Client: My target is a bacterial PIN domain-containing protein: MGVNYLIDTHILLWWLFNDPKLNAECQDIIRNPAHRIIVSSVSAWEIATKYRIGKLPEAKQIVEEYSQILHRAKFIELAITSAHALRAGSLPIAHRDPFDRMIMAQAEIEHMPVITYDEAFQTGLIQVIPNRKQP

The starting minibinder is: SNDLEEIDELLKELIKAAKEGDKEKIEEILKEIFEKAKKVKSKAVRLKINIVLIALGLEMPEEMRKYPF

Backbone model:
Amino acid sequence: MGVNYLIDTHILLWWLFNDPKLNAECQDIIRNPAHRIIVSSVSAWEIATKYRIGKLPEAKQIVEEYSQILHRAKFIELAITSAHALRAGSLPIAHRDPFDRMIMAQAEIEHMPVITYDEAFQTGLIQVIPNRKQP
Amino acid sequence: SNDLEEIDELLKELIKAAKEGDKEKIEEILKEIFEKAKKVKSKAVRLKINIVLIALGLEMPEEMRKYPF
Repeated sequence: MGVNYLIDTHILLWWLFNDPKLNAECQDIIRNPAHRIIVSSVSAWEIATKYRIGKLPEAKQIVEEYSQILHRAKFIELAITSAHALRAGSLPIAHRDPFDRMIMAQAEIEHMPVITYDEAFQTGLIQVIPNRKQP
Repeated sequence: SNDLEEIDELLKELIKAAKEGDKEKIEEILKEIFEKAKKVKSKAVRLKINIVLIALGLEMPEEMRKYPF
């Protein structure tokens, strides 16, 4: 009975690049073989978009080999359903980024914590790791 | 360019050493990869290296991880 963690696109990229911005707590969670690391299909869309518009030129290999890379990382891809999409569009929050809204909606519906540093995810609707606002 | 080709060859040797379980050779090859990667200073090369490490279940050496590209 493993724990599922949904990671946002930045966490995915930092893991793949071994970027030191990804702190030790998040690294420990992602490398733990008892954990199931889930990546939304929306992250593929975000990465491909940023690569196309020149915002992520270093990601050529990720775009070209995406499925192989997820498989080698033992990450599980979460497909987008219409329920996910409708909830993402209707979330009662001010944050406008459609990629973030999709990840938030999927985390809520699938009952998974999200690994992200983005404070926009601190809505009270989902569990966020690391939790920067502890009670 | 020569450093890039050398890194590609070292990655092939790393894969072979990992399949053989030769820990000493793995360490030697990682050190060589790290030294050449420092010269190239490319995030795309860092990605290529790390994808191979992930596939092999190897961790990037701490000094390489902390080195800014």

Consultant: The structures and binding outcomes here all come from computation, with nothing measured.

Client: What happens with K43V? K43, in the binder's third helix, lies against the target's F17 and E58.

Consultant: Predicted affinity is far lower, and the mutant has no reliable placement on the target. Lysine can lay its long stem against an aromatic ring and offer a positive tip near a glutamate. Valine probably lacks both the reach and the charge.

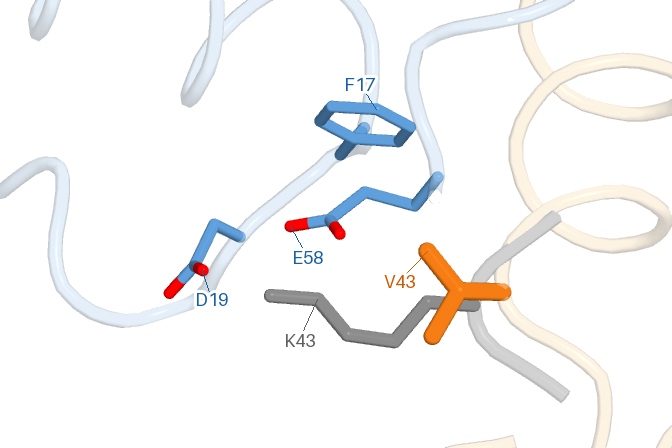
K43V beside target F17, D19 and E58, with the old side chain gray, the new one orange and target residues blue. The close-ups each come from a single predicted structure, whose polar contacts are dashed; the text goes by what most predictions agree on, which may be fewer bonds.

Client: And R46L/I51N? In that same helix, R46 hydrogen-bonds to the backbone of target F17 and N18, while I51 rests on target Q61 and I69.

Consultant: This mutant is predicted to bind far worse, with no dependable model of the complex. Leucine's side chain cannot donate hydrogen bonds, and asparagine makes a hydrophobic contact polar. Either could be responsible.

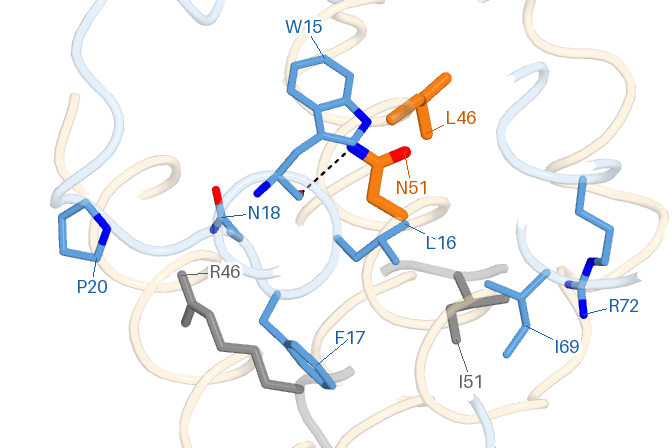
R46L/I51N with target residues including F17, N18 and I69.

Client: Suppose I51N comes with R65T instead. R65, in the binder's fourth helix, hydrogen-bonds to target N18 and Q27 and the backbone of D19 and L22.

Consultant: I51N/R65T is a much poorer predicted binder, and its position is uncertain. Threonine is probably too short to span arginine's partners, but with I51 also giving up its contact with target Q61 and I69, I can't separate the effects.

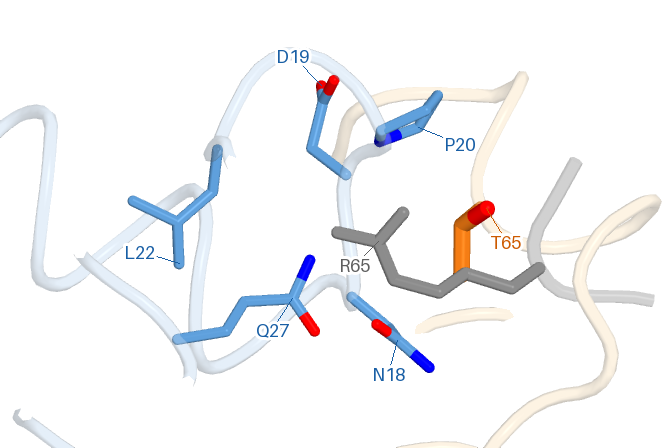
R65T, overlaid on the earlier design's pose, near target N18, D19, L22 and Q27.

Client: What about L47Q/N50R? The binder's L47 nestles against target L16, F17 and I62. N50 touches target N18 and hydrogen-bonds to the backbone of W15 and L16.

Consultant: Predicted affinity is much lower, and no convincing arrangement emerges. Glutamine brings a polar group to a greasy patch, while arginine may be too long for the space asparagine fills. Both could contribute.

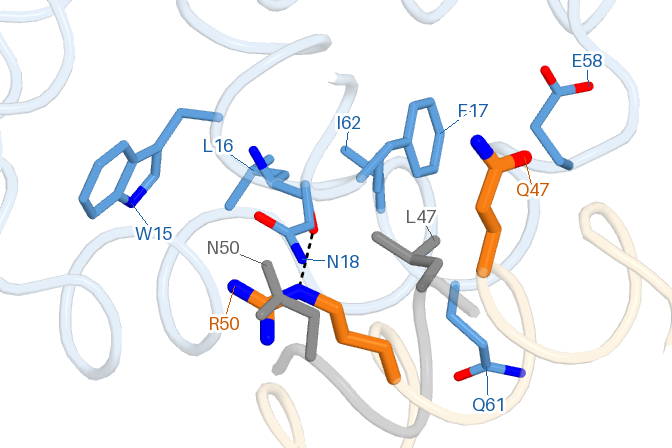
L47Q/N50R with target W15, L16, F17, N18 and I62.

Client: How does N50L fare alone, at the position that bonds to the target's W15 and L16 backbone?

Consultant: It is predicted to bind much worse, without a trustworthy pose. Leucine is close to asparagine in size but lacks its amide, which suggests that the hydrogen bonds matter here beyond simply filling the space.

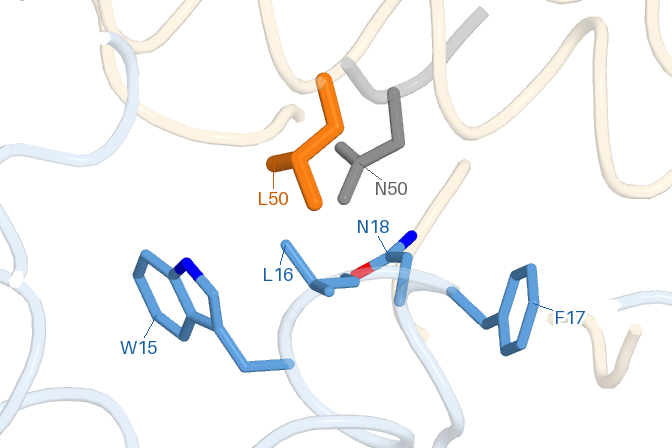
N50L beside target W15, L16, F17 and N18.

Client: What does M60Q do? M60 sits in a binder loop and leans on target N18.

Consultant: It is a poorer predicted binder. Q60 still touches N18, but the binder's N50 no longer fits snugly against that residue. Methionine's nonpolar side chain may support the local packing better than glutamine's amide does.

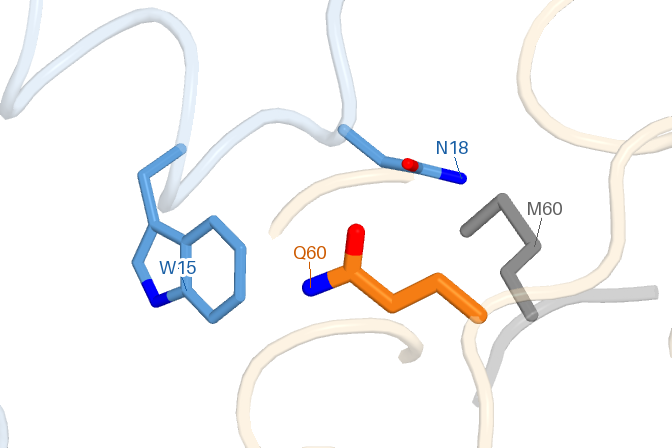
M60Q near target W15 and N18.

Client: And I54H/A55V? In the binder's third helix, I54 contacts target A73, and A55 contacts target R72.

Consultant: Predicted affinity is far lower, and the docking is unresolved. Histidine puts a polar ring on a nonpolar contact, and valine adds bulk where the helices may approach closely. The pair doesn't reveal which matters more.

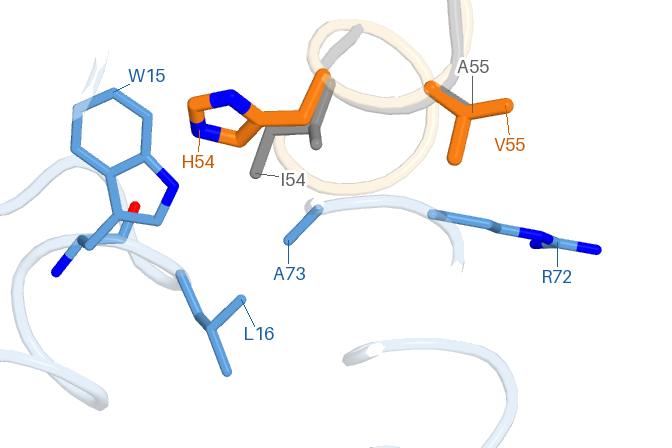
I54H/A55V, overlaid on the earlier design's pose, with target W15, L16, R72 and A73.

Client: What about R65H, at the arginine that reaches target N18, Q27 and the backbone of D19 and L22?

Consultant: This mutant is predicted to bind better and becomes the best design so far. H65 gives up the backbone bonds but keeps hydrogen bonds to N18 and Q27, and lies against both N18 and P20. Elsewhere on the binder, R46 gains packing and a hydrogen bond with the N18 side chain, and P68 meets target P20. A closer fit around this target loop may outweigh the lost bonds.

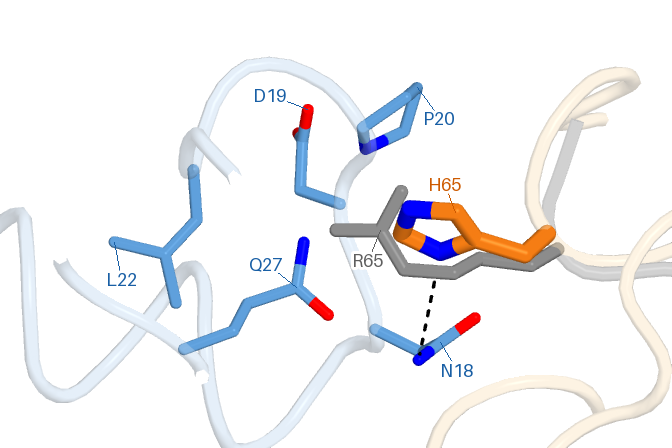
R65H with target N18, D19, P20, L22 and Q27.

Client: From there, what does R46K/H65R do? R46 now holds the target's N18 side chain and the F17 and N18 backbone, while H65 engages N18, P20 and Q27.

Consultant: Predicted affinity is higher, making this the best design so far. K46 keeps the backbone bonds and the packing with N18, whose side chain now hydrogen-bonds to the binder's N50 rather than position 46. R65 bonds to N18 and the D19 and L22 backbone, and touches P20. The Q27 bond and the contact from binder P68 disappear.

Since position 65 is arginine again, only R46K is carried forward relative to the start. Lysine's smaller tip may let its neighbours settle more favorably around N18.

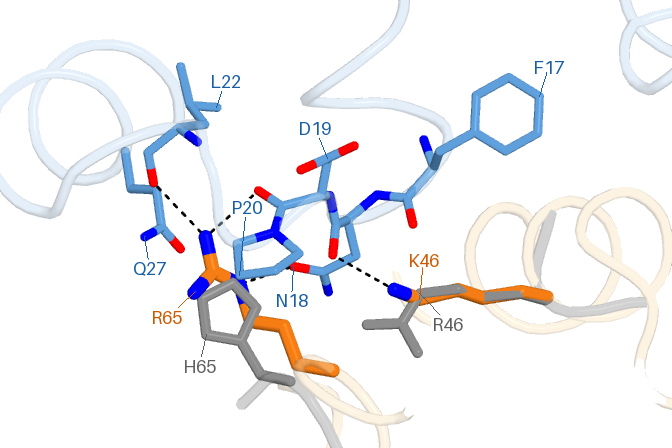
R46K/H65R with target F17, N18, D19, P20, L22 and Q27.

Client: On that design, what about K46Y/L47K? K46 bonds to the target's F17 and N18 backbone, and L47 covers its L16, F17 and I62.

Consultant: It is a far poorer predicted binder, with no settled position. Tyrosine's rigid ring may not deliver a donor to the backbone as lysine does, and K47 would put a charge among hydrophobic side chains. Either might be enough.

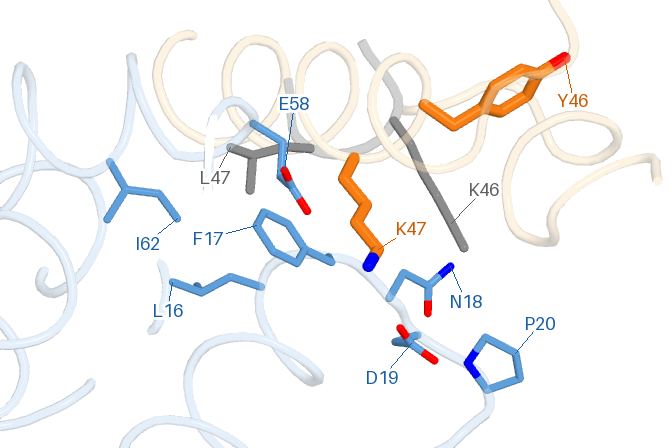
K46Y/L47K with target L16, F17, N18 and I62.

Client: And I51L/P68D? I51 sits against target Q61 and I69. P68, in the binder's tail, currently has no consistent partner.

Consultant: The mutant is predicted to bind far worse. L51 keeps the same partners, while D68 touches target P20 and comes near the similarly charged D19. The hydrogen bonds from binder N50 to N18 and from R65 to the D19 backbone are lost. Charge repulsion plausibly disturbs this loop, though leucine's different shape could also play a part.

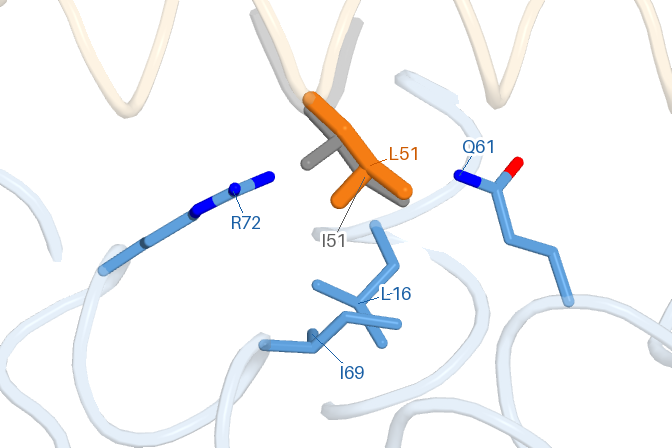
I51L with target L16, Q61, I69 and R72.

Client: How about K43I/N50H? K43 contacts target F17 and E58, and N50 bonds to target N18 and the W15 and L16 backbone.

Consultant: Predicted affinity is much lower, and the complex can't be modelled with confidence. Isoleucine shares valine's lack of reach and charge at 43. Histidine can form hydrogen bonds, but its ring may not reproduce asparagine's geometry. Their separate costs are unknown.

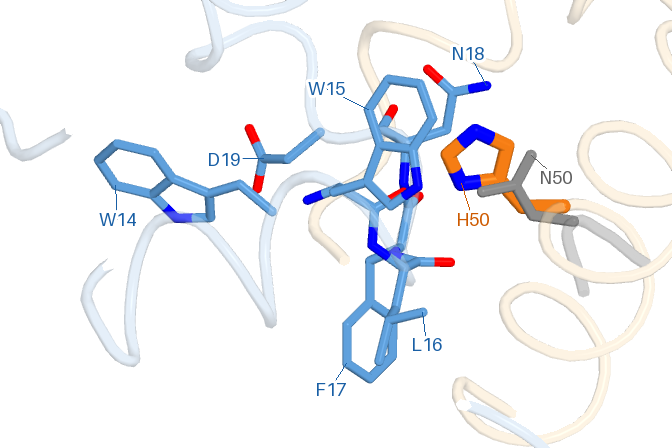
N50H, overlaid on the earlier design's pose, near target W15, L16, F17 and N18.

Client: What happens with R65I? R65 lies against target N18 and P20, bonding to N18 and the D19 and L22 backbone.

Consultant: That gives a much poorer predicted binder. I65 only grazes N18 and P20, and the binder's N50 loses its hydrogen bond to N18. Arginine and histidine both supply polar groups that reach this loop, which is probably what isoleucine is missing.

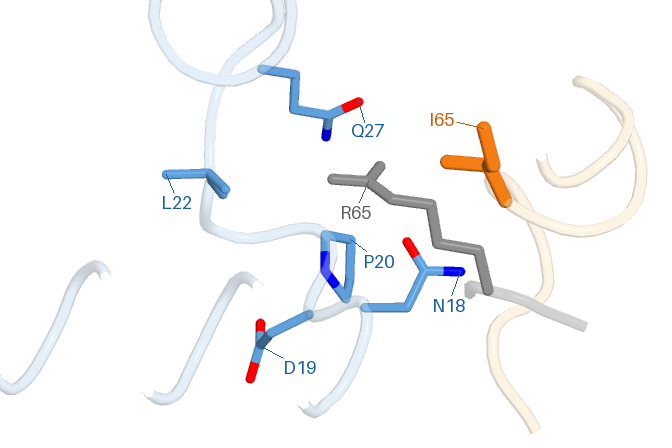
R65I with target N18, D19, P20, L22 and Q27.

Client: And K43Y/L47M? Both binder positions touch target F17, with K43 also meeting E58 and L47 meeting L16 and I62.

Consultant: It is predicted to bind much worse, and its orientation is unclear. Tyrosine removes the positive charge near E58 and adds a bulky ring. Methionine stays hydrophobic but changes the shape, and this pairing can't tell us whether it would be tolerated alone.

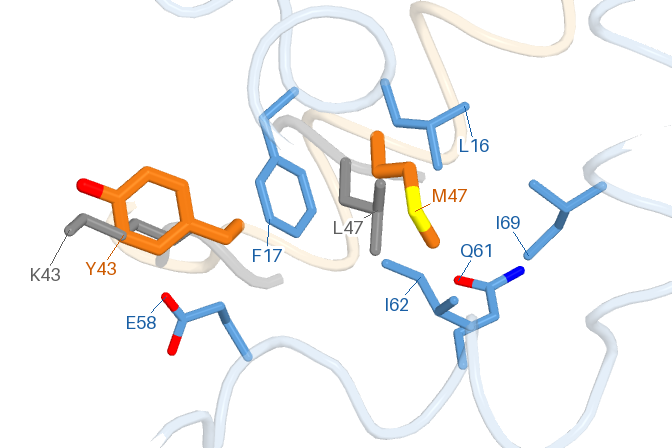
K43Y/L47M with target L16, F17, E58 and I62.

Client: What about E6Q? E6, in the binder's first helix, makes no lasting contact with the target.

Consultant: Predicted affinity is essentially unchanged. Q6 also stays clear of the target, so the charge here seems to matter little. The best design so far keeps E6.

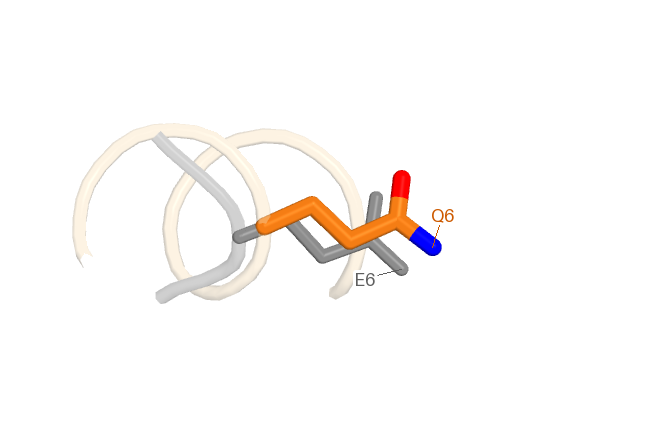
E6Q, with no target residue close enough to be drawn.

Client: What does L47F/K66R do? L47 fits against target L16, F17 and I62, while K66, in the binder's fourth helix, just brushes target P20.

Consultant: This is a far poorer predicted binder, lacking a credible pose. K66R keeps the charge at a marginal contact, so I suspect phenylalanine crowds the hydrophobic patch. That remains an inference, because the two mutations come together.

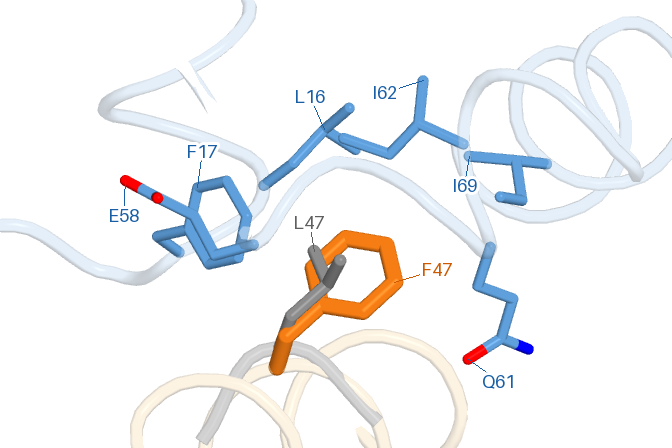
L47F with target residues including L16, F17 and I62.

Client: And K43I/K48Y? K43 rests on target F17 and E58, and K48, also in the third helix, makes glancing contact with target Q61.

Consultant: Predicted affinity is far lower, with no well-defined complex. The result resembles K43V, so a branched, uncharged residue at 43 could account for it. It says little about tyrosine at 48 on its own.

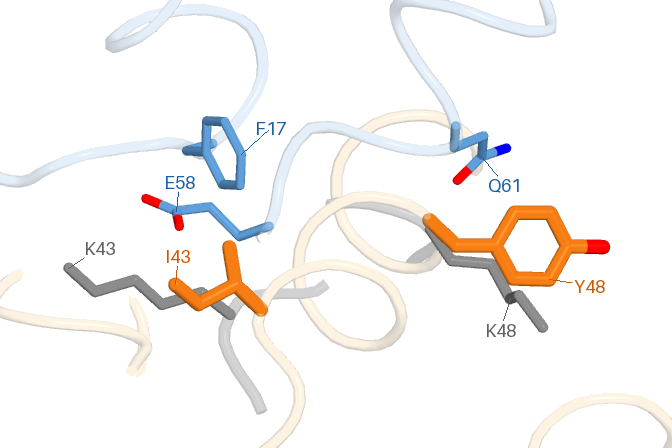
K43I/K48Y, overlaid on the earlier design's pose, near target F17, E58 and Q61.

Client: How does I29L/F34Y fare? Both positions are in the binder's second helix, and neither has a regular contact with the target.

Consultant: The mutant is predicted to bind far worse. The new residues don't engage the target either, yet binder K46 loses its packing and backbone bond with target N18, and N50 loses its bond to N18 too. Direct contacts don't explain this. Altered packing within the binder may shift the third helix.

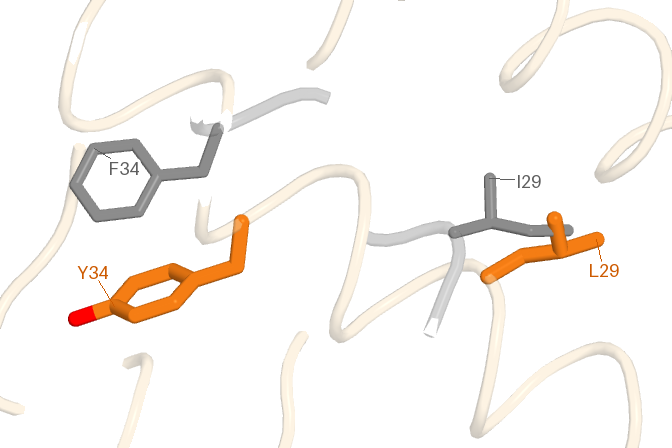
I29L/F34Y, with no target residue close enough to be drawn.

Client: What about A55L, at the binder alanine that sits against target R72?

Consultant: Predicted affinity is much lower, and no placement is convincing. Leucine probably needs more room than this contact allows. That fits the earlier mutant containing A55V, and here the larger side chain is the only change.

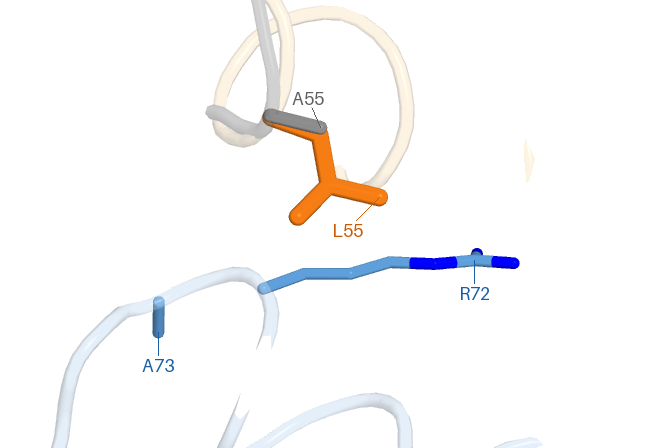
A55L, overlaid on the earlier design's pose, beside target R72 and A73.

Client: Which design is best overall?

Consultant: The one from R46K/H65R, which differs from the start only by R46K. It is a better predicted binder than the starting design, with a confidently modelled interface. Its sequence is: SNDLEEIDELLKELIKAAKEGDKEKIEEILKEIFEKAKKVKSKAVKLKINIVLIALGLEMPEEMRKYPF

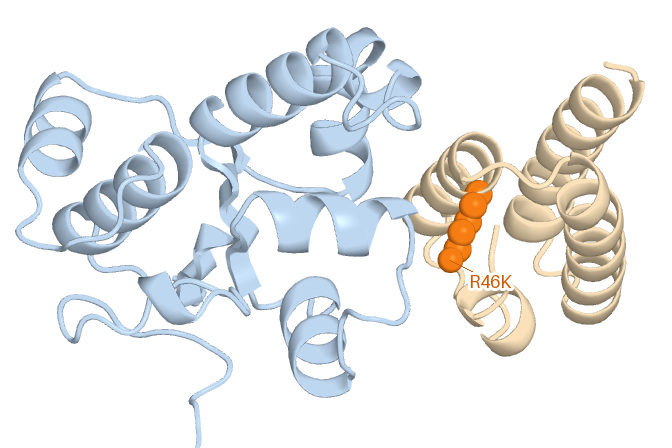
The final complex, with the target pale blue, the binder pale orange and the side chain changed by R46K as orange spheres.

Client: So what does this target want from a binder?

Consultant: The predictions favor precise polar contacts around the target's N18, next to a closely fitted hydrophobic surface. On the binder, that means lysine at 46 for the F17 and N18 backbone, and asparagine at 50 for N18 and the W15 and L16 backbone. Position 65 suits a hydrogen-bonding residue with reach, either arginine or histidine, while methionine at 60 is preferred to glutamine beside N18.

Along the third helix, they favor long, positive K43 by target F17 and E58, and small A55 against R72. Between them, L47 covers target L16, F17 and I62, I51 meets Q61 and I69, and I54 touches W15, L16 and A73. These hydrophobic residues look worth keeping, although each is changed only in combination.

The predictions argue against nonpolar replacements at 43, 50 or 65, extra bulk at 55, and probably a negative charge near target D19. Even conservative changes in the binder's second helix call for caution, since they may disturb the hydrogen bonds around N18 from a distance.